Biochemist: How does a binder grip a helical surface where aromatic and aliphatic side chains lie among charged ones and loop backbone? That is the problem at this site on ribonuclease VapC9 from Sulfuracidifex.

The target sequence is: MTERGSLREKEREKEGVLLDTNILLYIYEGFDPFLSILERFDYKPDFFIHSAVVNELTTLKGREKGFSMNARINVAMAYLDKFSNMWKKLDLPCSGKVDNCLIETASKMNFVLMTNDREMKQRALEKGVRVLYVQGKGKIIKSLTPL

The starting binder, a 94-residue minibinder, is: QTDDEVYQGFLGRNRQAIADHLEARREFREALEGAGEEEIKKKRKEYRRARNGARHMLTVAELIIENGIHKDYPERNPELIRRLMEASREALAQ

Predicted complex (target, then binder):
């Protein structure tokens, strides 16, 4: 194997993973999204959070309904703050549903979309977006698509 | 589910993560003493996974306390969360 061939193969662009709100809400239950993705796959992606998702967390916090939902939202927000060096905020406009903005962003930027929402998974597949999700009590990462 | 039931569920998940880590560690150390190469590799993987789970639950407990996420629960029973954090730190130490 020549060094020239190896260098070209190694220069595969870094993958980006765009995280949906429902994935972040699992952190409280024992799912560590950054660690789990890095351990699960051969590639080391960049992690992205759309500004619409940050705004959605803030909105949900204002509607707090007791311990469970409040803990999920606040742990998600605290996790993002604590690990701020591991992700980048995508400060992009979103004039419609958050779901649409995430799918369009993932498609345009060629990011992998991570979501457990059944309808989003289907719509992402129709747009050719690669999809990761979490399955079962063990919170195992699965892929709907070849990565 | 009431707030107390959800809080007890959190405590239960933390205790279980510690227990799983300790059991997986014990099984891995036993495998090192006499099992074959394939069993050692299997037990090492299970131990690492359980250790990561316990580390994550410690992080969640720290986030709850550091950020005052549920003032009524941490404040009314901070000793239970503090004990879980101490147990998690001890379990993760060599």
């Amino acid at each position: 194997m020549t060094e020239r061939g190896s260098l070209r193969e190694k220069e595969r662009e870094k993958e980006g993973v765009l995280l949906d709100t429902n994935i972040l809400l699992y952190i409280y239950e024992g799912f560590d999204p950054f660690l789990s993705i890095l351990e699960r796959f051969d590639y080391k992606p960049d992690f992205f959070i759309h500004s619409a998702v940050v705004n959605e967390l803030t909105t949900l916090k204002g509607r707090e309904k007791g311990f469970s939902m409040n803990a999920r939202i606040n742990v998600a927000m605290a996790y993002l703050d604590k690990f701020s060096n591991m992700w980048k905020k995508l400060d992009l406009p979103c004039s419609g549903k958050v779901d649409n903005c995430l799918i369009e962003t993932a498609s345009k930027m060629n990011f992998v979309l991570m979501t457990n929402d059944r309808e989003m998974k289907q719509r992402a597949l129709e747009k050719g977006v690669r999809v990761l999700y979490v399955q079962g009590k063990g919170k195992i990462i699965k892929s709907l698509t070849p990565l | 589910q009431t707030d107390d039931e959800v809080y007890q569920g959190f405590l239960g998940r933390n205790r279980q993560a510690i227990a799983d880590h300790l059991e997986a560690r014990r099984e891995f150390r036993e495998a090192l003493e006499g099992a074959g190469e394939e069993e050692i590799k299997k037990k090492r993987k299970e131990y690492r996974r359980a250790r990561n789970g316990a580390r994550h639950m410690l992080t969640v407990a720290e986030l709850i306390i550091e950020n005052g996420i549920h003032k009524d629960y941490p404040e009314r029973n901070p000793e239970l969360i503090r004990r879980l954090m101490e147990a998690s730190r001890e379990a993760l130490a060599q």

Structural biologist: Every structure and binding outcome here is computed, not measured. Each variant is built on, and compared with, the best design so far, which we call the incumbent.

Biochemist: The binder's Met57, in helix 2, grazes target Gly30. Does p.Met57Val tighten or loosen binding?

Structural biologist: Seemingly neither, in the prediction. Valine only brushes target Asp32 and Leu35, so both side chains look peripheral. Met57 stays.

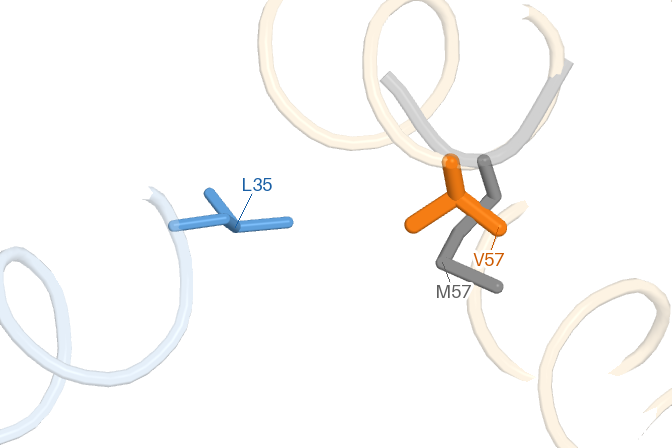
The p.Met57Val replacement near target Leu35, with the old binder laid onto the new pose, the old side chain gray, the new one orange and target residues blue. Dashes in these pictures mark polar contacts in a single prediction; the discussion ignores those that don't recur across predictions.

Biochemist: Binder Leu63, also in helix 2, rests against target Ala78 and Tyr79. Is p.Leu63Gln a help or a hindrance?

Structural biologist: A predicted hindrance. No reliable pose emerges, so new contacts cannot be assigned, but a polar amide probably suits that nonpolar patch poorly.

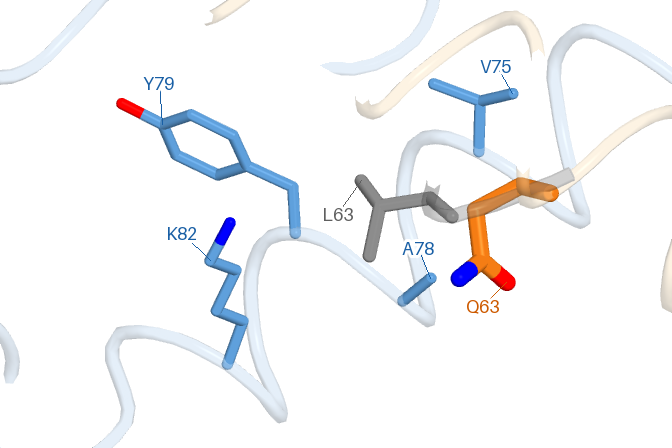
The p.Leu63Gln replacement with target Val75, Ala78, Tyr79 and Lys82.

Biochemist: And your verdict on p.Leu63Asn, at that same leucine?

Structural biologist: Strongly detrimental, as modelled, and again the pose is uncertain. Asparagine is polar and shorter than glutamine, so it may cover the patch even less well. Leu63 stays.

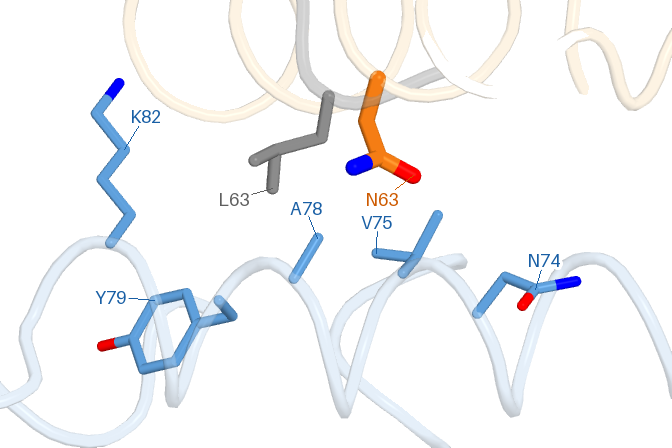
The p.Leu63Asn replacement with target Asn74, Val75, Ala78, Tyr79 and Lys82.

Biochemist: Binder Arg83, in helix 4, has no lasting contact with the target. Characterise the outcome of p.Arg83Glu.

Structural biologist: Greatly improved predicted binding, making this the incumbent. Glu83 stays clear of the target too, but the pose shifts: binder Thr59 now meets target Tyr79, Val60 meets Tyr28, and Ile64 meets Val75. The charge reversal may act through the binder's fold or overall electrostatics; no direct contact explains it.

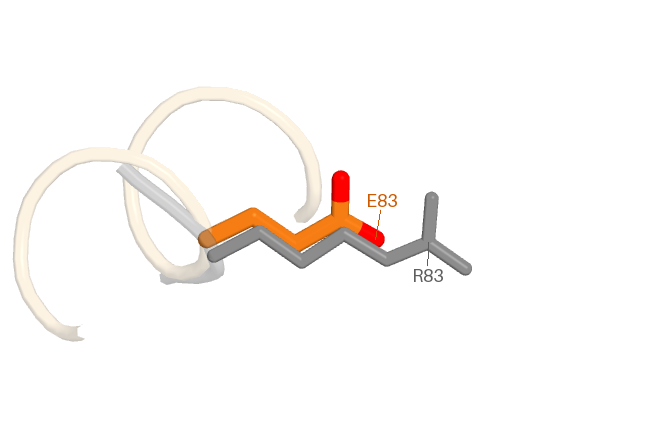
The p.Arg83Glu replacement, with no target residue close enough to draw.

Biochemist: Binder Ile18, in helix 1, also sits away from the target. Is binding tighter or looser with p.Ile18Val?

Structural biologist: Neither, by the look of the model. Valine makes no steady contact either. Binder His70 and Arg76 leave target Phe67, and His70 loses its hydrogen bond to Tyr28, at no evident cost. Ile18 stays.

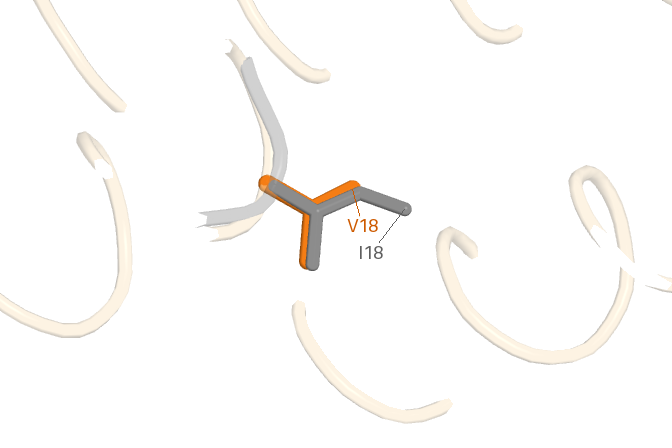
The p.Ile18Val replacement, with no target residue within drawing range.

Biochemist: Binder Arg49, in helix 2, skims target Glu39. Does p.Arg49Tyr help or hinder?

Structural biologist: Neither, really, as computed. The ring lies against Glu39, binder Arg48 forms a salt bridge with that glutamate, and binder Asp3 hydrogen-bonds to the backbone of target Phe67. Meanwhile binder His70 lets go of target Tyr28 and Phe67, so gains and losses may cancel. Arg49 stays.

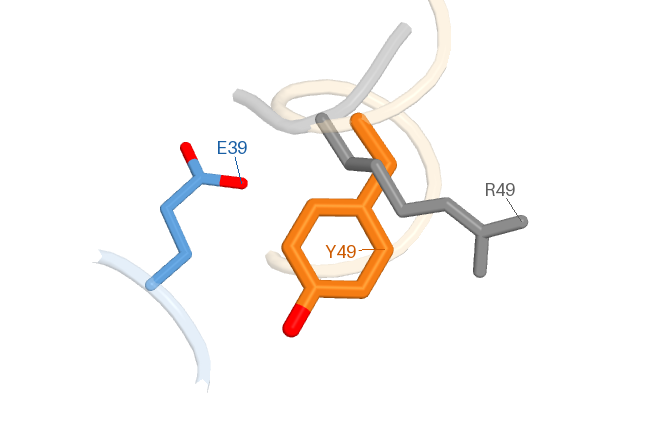
The p.Arg49Tyr replacement beside target Glu39.

Biochemist: In the binder's helix 1, Tyr7 leans on target Phe67, while Asp20 has no steady partner, nor has Pro74 in helix 3. Verdict on p.Tyr7Phe, p.Asp20Glu and p.Pro74Ile together?

Structural biologist: Beneficial in the prediction, and all three enter the incumbent. Phe7 just brushes target Tyr28, Glu20 forms a salt bridge with target Lys139, and Ile74 stays off the interface. Binder Val6, Arg13 and His56 gain contacts with target Tyr28, Glu29 and the Phe31 backbone respectively, while those with Tyr79, Val75 and Phe67 thin out. Helix 1 may be better seated, but no single replacement can take the credit.

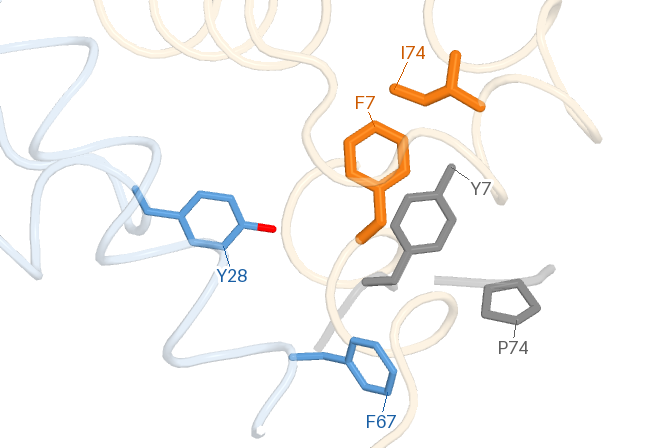
The p.Tyr7Phe and p.Pro74Ile replacements, with target Tyr28 and Phe67.

Biochemist: Binder Asp3 touches target Phe67; Val60, in helix 2, touches Tyr28 and Val75; and Ile69, in a loop, lies against Ala71, Asn74 and Val75. How would you characterise p.Asp3Lys with p.Val60Tyr and p.Ile69Glu?

Structural biologist: Severely impaired predicted binding, so the incumbent stands. The pose shifts, leaving Lys3 without a partner and Glu69 against target Tyr28. Tyr60 hydrogen-bonds to the target backbone at Ile27 and Phe31 and meets Gly30, Asp32 and Tyr79, but binder Val6 loses target Phe67 and Ser68, and Phe10 loses Tyr28. Bulk at 60 or charge at 69 could be displacing the binder, despite the new hydrogen bonds.

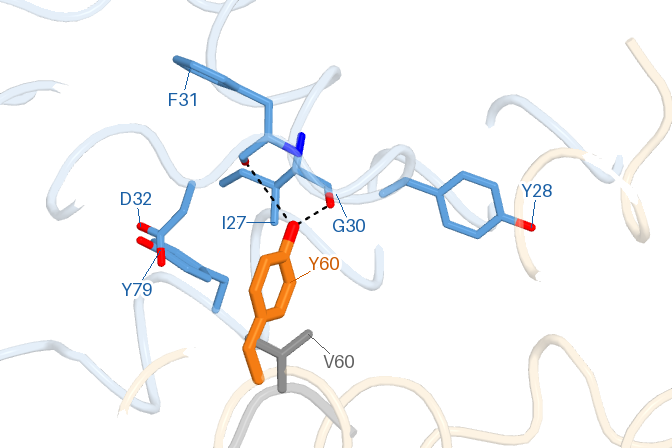
The p.Val60Tyr replacement near target Ile27, Tyr28, Gly30, Phe31, Asp32 and Tyr79, with the old binder laid onto the new pose.

Biochemist: Binder Arg13, in helix 1, lies along target Glu29, with a salt bridge and a hydrogen bond to its backbone. Tighter or looser with p.Arg13Lys?

Structural biologist: Seemingly neither, in the model. Lysine keeps only the salt bridge, suggesting that the other interactions add little. Arg13 stays.

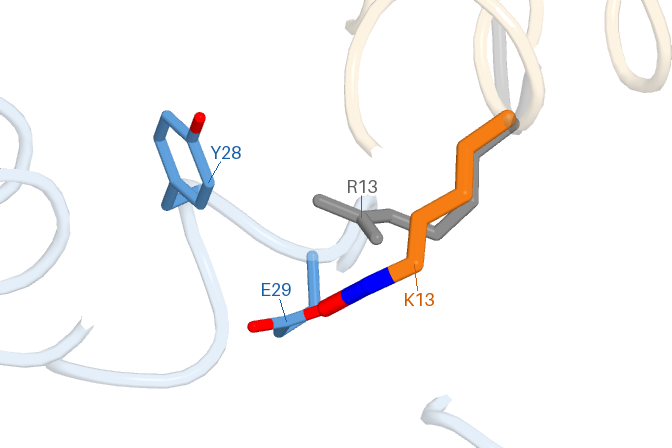
The p.Arg13Lys replacement with target Tyr28 and Glu29.

Biochemist: Binder Glu20 pairs with target Lys139, Ile69 covers Ala71, Asn74 and Val75, and its loop neighbour His70 hydrogen-bonds to Tyr28. Are p.Glu20Arg, p.Ile69Arg and p.His70Asn together a help or a hindrance?

Structural biologist: A major hindrance, as predicted. Asn70 keeps the bond to Tyr28, but Arg20 has no partner and Arg69 scarcely reaches Ala71. The pose shifts, taking binder Asp3 and Val6 off target Phe67. Both variants with a charge at 69 fare badly, which hints that it needs a nonpolar residue, though neither isolates it. The incumbent stands.

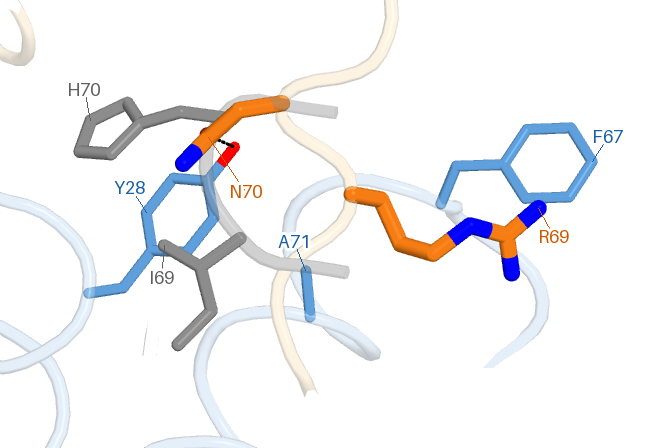
The p.Ile69Arg and p.His70Asn replacements near target Tyr28, Phe67 and Ala71, with the old binder laid onto the new pose.

Biochemist: Binder Phe10, in helix 1, rests on target Tyr28. His56, in helix 2, hydrogen-bonds to the target backbone at Ile27 and Phe31 and nestles against Gly30, Asp32 and Tyr79. Verdict on p.Phe10Ile and p.His56Trp, plus p.Glu20Ile at the Lys139 bridge?

Structural biologist: Detrimental, by prediction, so none is kept. Ile10 still meets Tyr28, while Ile20 loses the bridge. Trp56 spreads toward target Ser36 and Lys139 without histidine's backbone bonds, a plausible cause. New salt bridges, from binder Arg55 to target Glu39 and binder Glu66 to target Lys82, do not make up the loss.

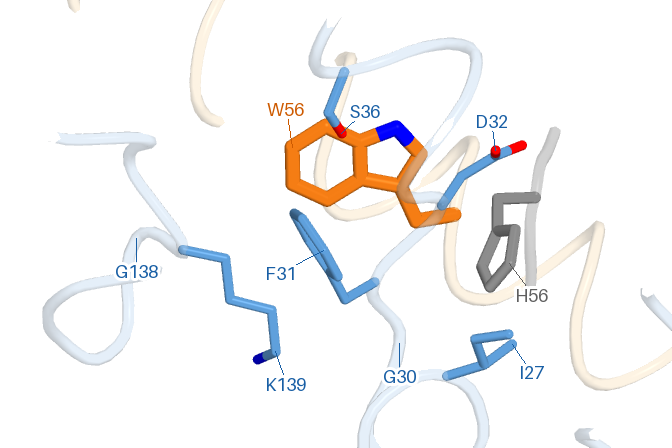
The p.His56Trp replacement with target Ile27, Gly30, Phe31, Asp32, Ser36 and Lys139.

Biochemist: Now characterise p.Phe10Glu alone, replacing the ring that meets target Tyr28.

Structural biologist: Essentially unchanged predicted binding. Glutamate still lies against Tyr28, presumably through its methylenes, and binder Thr59 picks up target Tyr79. The salt bridges from binder Arg13 and Glu20 both vanish, so neither they nor the ring appear essential. Phe10 stays.

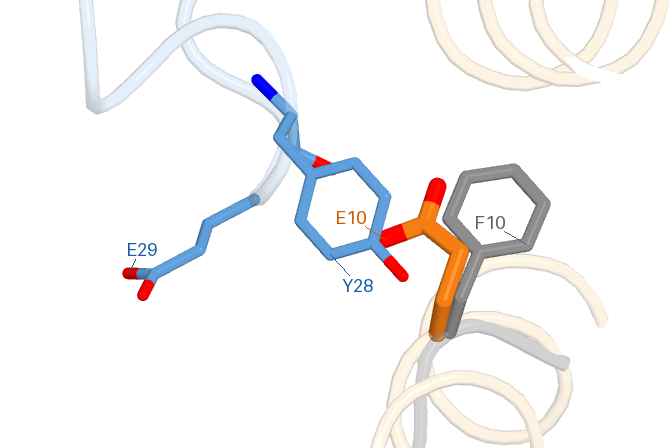
The p.Phe10Glu replacement with target Tyr28 and Glu29.

Biochemist: Binder Thr59, in helix 2, sits against target Lys82 and Phe83. Does p.Thr59Ile tighten or loosen binding?

Structural biologist: Neither, by the look of the prediction. Isoleucine keeps those neighbours and adds target Tyr79, but the extra nonpolar contact seems to buy little. Thr59 stays.

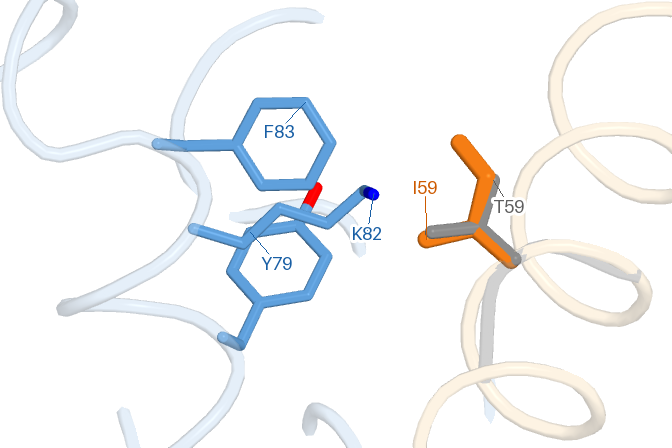
The p.Thr59Ile replacement with target Tyr79, Lys82 and Phe83.

Biochemist: Does p.Glu20Asp, shortening the binder's partner for target Lys139, help or hinder?

Structural biologist: Neither, really, as modelled. Aspartate loses the salt bridge, probably for lack of reach. Glu20 stays, but this argues against its bridge explaining the earlier three-replacement gain.

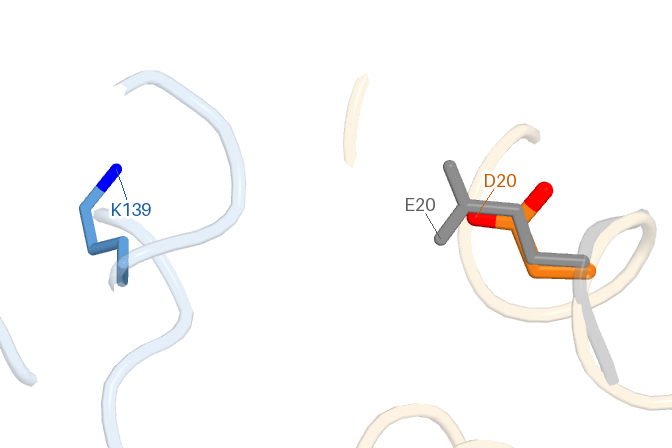
The p.Glu20Asp replacement near target Lys139.

Biochemist: Binder Phe7 grazes target Tyr28, Leu63 lies across Ala78, Tyr79 and Lys82, and Ile64, in helix 2, presses on Tyr28. Verdict on p.Phe7Glu, p.Leu63Gln and p.Ile64Val?

Structural biologist: Heavily detrimental in the prediction, and none is kept. Glu7 has no steady contact, Gln63 retains Ala78 and Lys82 but loses Tyr79, and Val64 only skims Tyr28 and Val75. Binder Val6 also leaves Tyr28. Glutamine at 63 is already unfavourable alone, and thinner cover on Tyr28 may add to the damage.

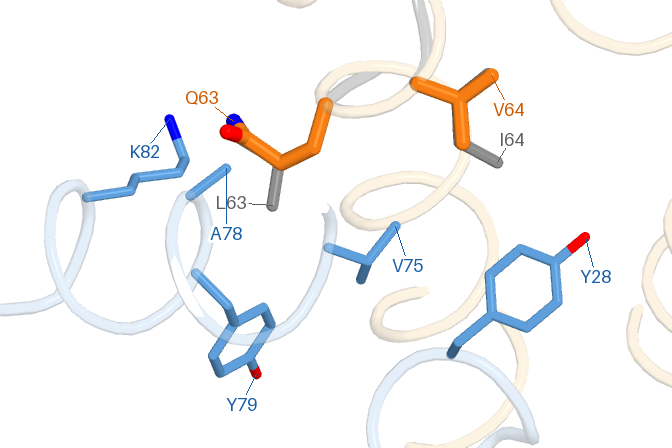
The p.Leu63Gln and p.Ile64Val replacements with target Tyr28, Val75, Ala78, Tyr79 and Lys82.

Biochemist: Back at binder Thr59, beside target Lys82 and Phe83, how would you characterise p.Thr59Val?

Structural biologist: Unchanged computed binding. Like isoleucine, valine adds target Tyr79 without benefit. The hydroxyl seems dispensable, and all three beta-branched residues serve. Thr59 stays.

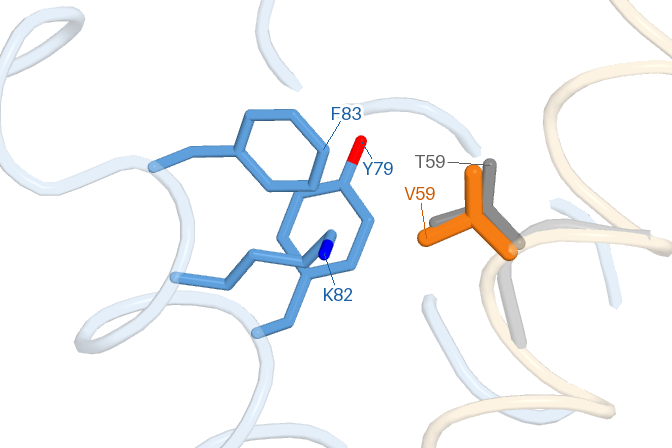
The p.Thr59Val replacement with target Tyr79, Lys82 and Phe83.

Biochemist: The binder's N-terminal Gln1 brushes target Phe67 and Ser68. Tighter or looser with p.Gln1Ala?

Structural biologist: Seemingly neither, as predicted. Alanine still grazes Phe67, and this terminus probably contributes little. Gln1 stays.

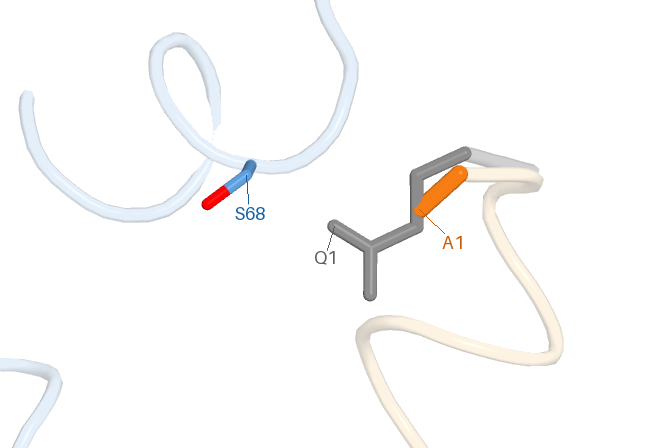
The p.Gln1Ala replacement near target Ser68.

Biochemist: Binder Phe10 meets target Tyr28, His56 bonds to the Ile27 and Phe31 backbone, and Leu63 covers Ala78, Tyr79 and Lys82. Do p.Phe10Met, p.His56Phe and p.Leu63Tyr help or hinder?

Structural biologist: They are a large predicted hindrance. All three keep their neighbours, but phenylalanine cannot make histidine's hydrogen bonds, and tyrosine may be too bulky at 63. Binder Glu20 also loses target Lys139, and Thr59 loses Lys82. Position 10 tolerates even glutamate, so suspicion falls on 56 and 63, without separating them.

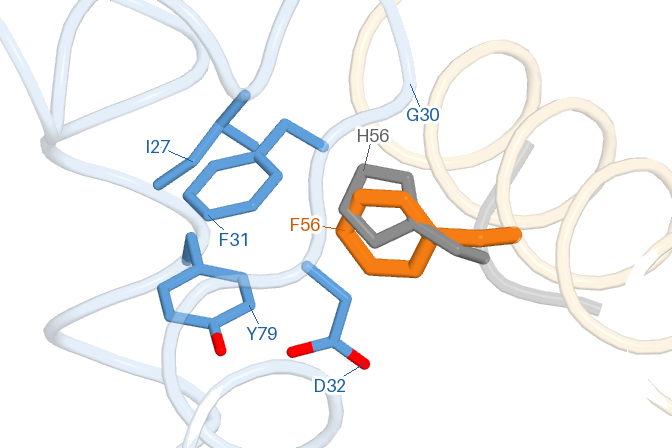
The p.His56Phe replacement with target Ile27, Gly30, Phe31, Asp32 and Tyr79.

Biochemist: Which design comes out best overall?

Structural biologist: The one carrying p.Arg83Glu, p.Tyr7Phe, p.Asp20Glu and p.Pro74Ile. It is predicted to bind far better than the starting design, with a confidently modelled interface.

Its sequence is: QTDDEVFQGFLGRNRQAIAEHLEARREFREALEGAGEEEIKKKRKEYRRARNGARHMLTVAELIIENGIHKDYIERNPELIRELMEASREALAQ

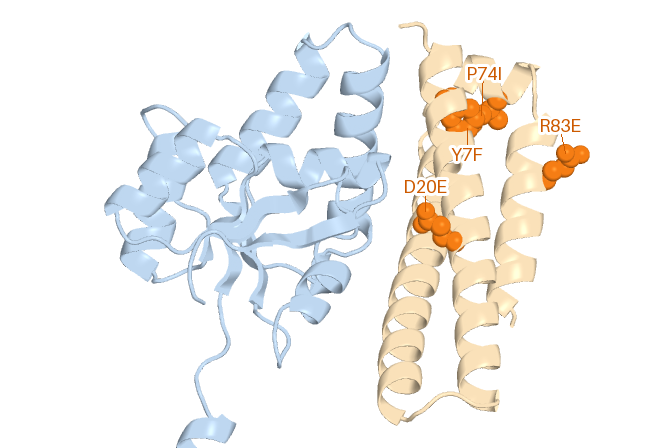
The final complex, with the target pale blue, the binder pale orange and the side chains that differ from the start as orange spheres.

Biochemist: So what does this target want from a binder?

Structural biologist: The predictions favor aliphatic side chains over its nonpolar surface. The clearest case is binder Leu63 on target Ala78, Tyr79 and Lys82. Binder Val60 and Ile64 cover target Tyr28, Val6 spans Tyr28 and Phe67, and Ile69 lies on Ala71 and Val75. They also favor His56, which hydrogen-bonds to the target backbone at Ile27 and Phe31. Support for 56, 60, 64 and 69 comes only from combined replacements, and Val6 is never varied.

Binder positions 10 and 59 are tolerant, and the salt bridges from 13 and 20 look optional. Away from the interface, glutamate is strongly favored over arginine at 83. Avoid polar amides at 63 and, more tentatively, charge at 69, large rings at 60 or 63, and residues at 56 that give up the backbone hydrogen bonds.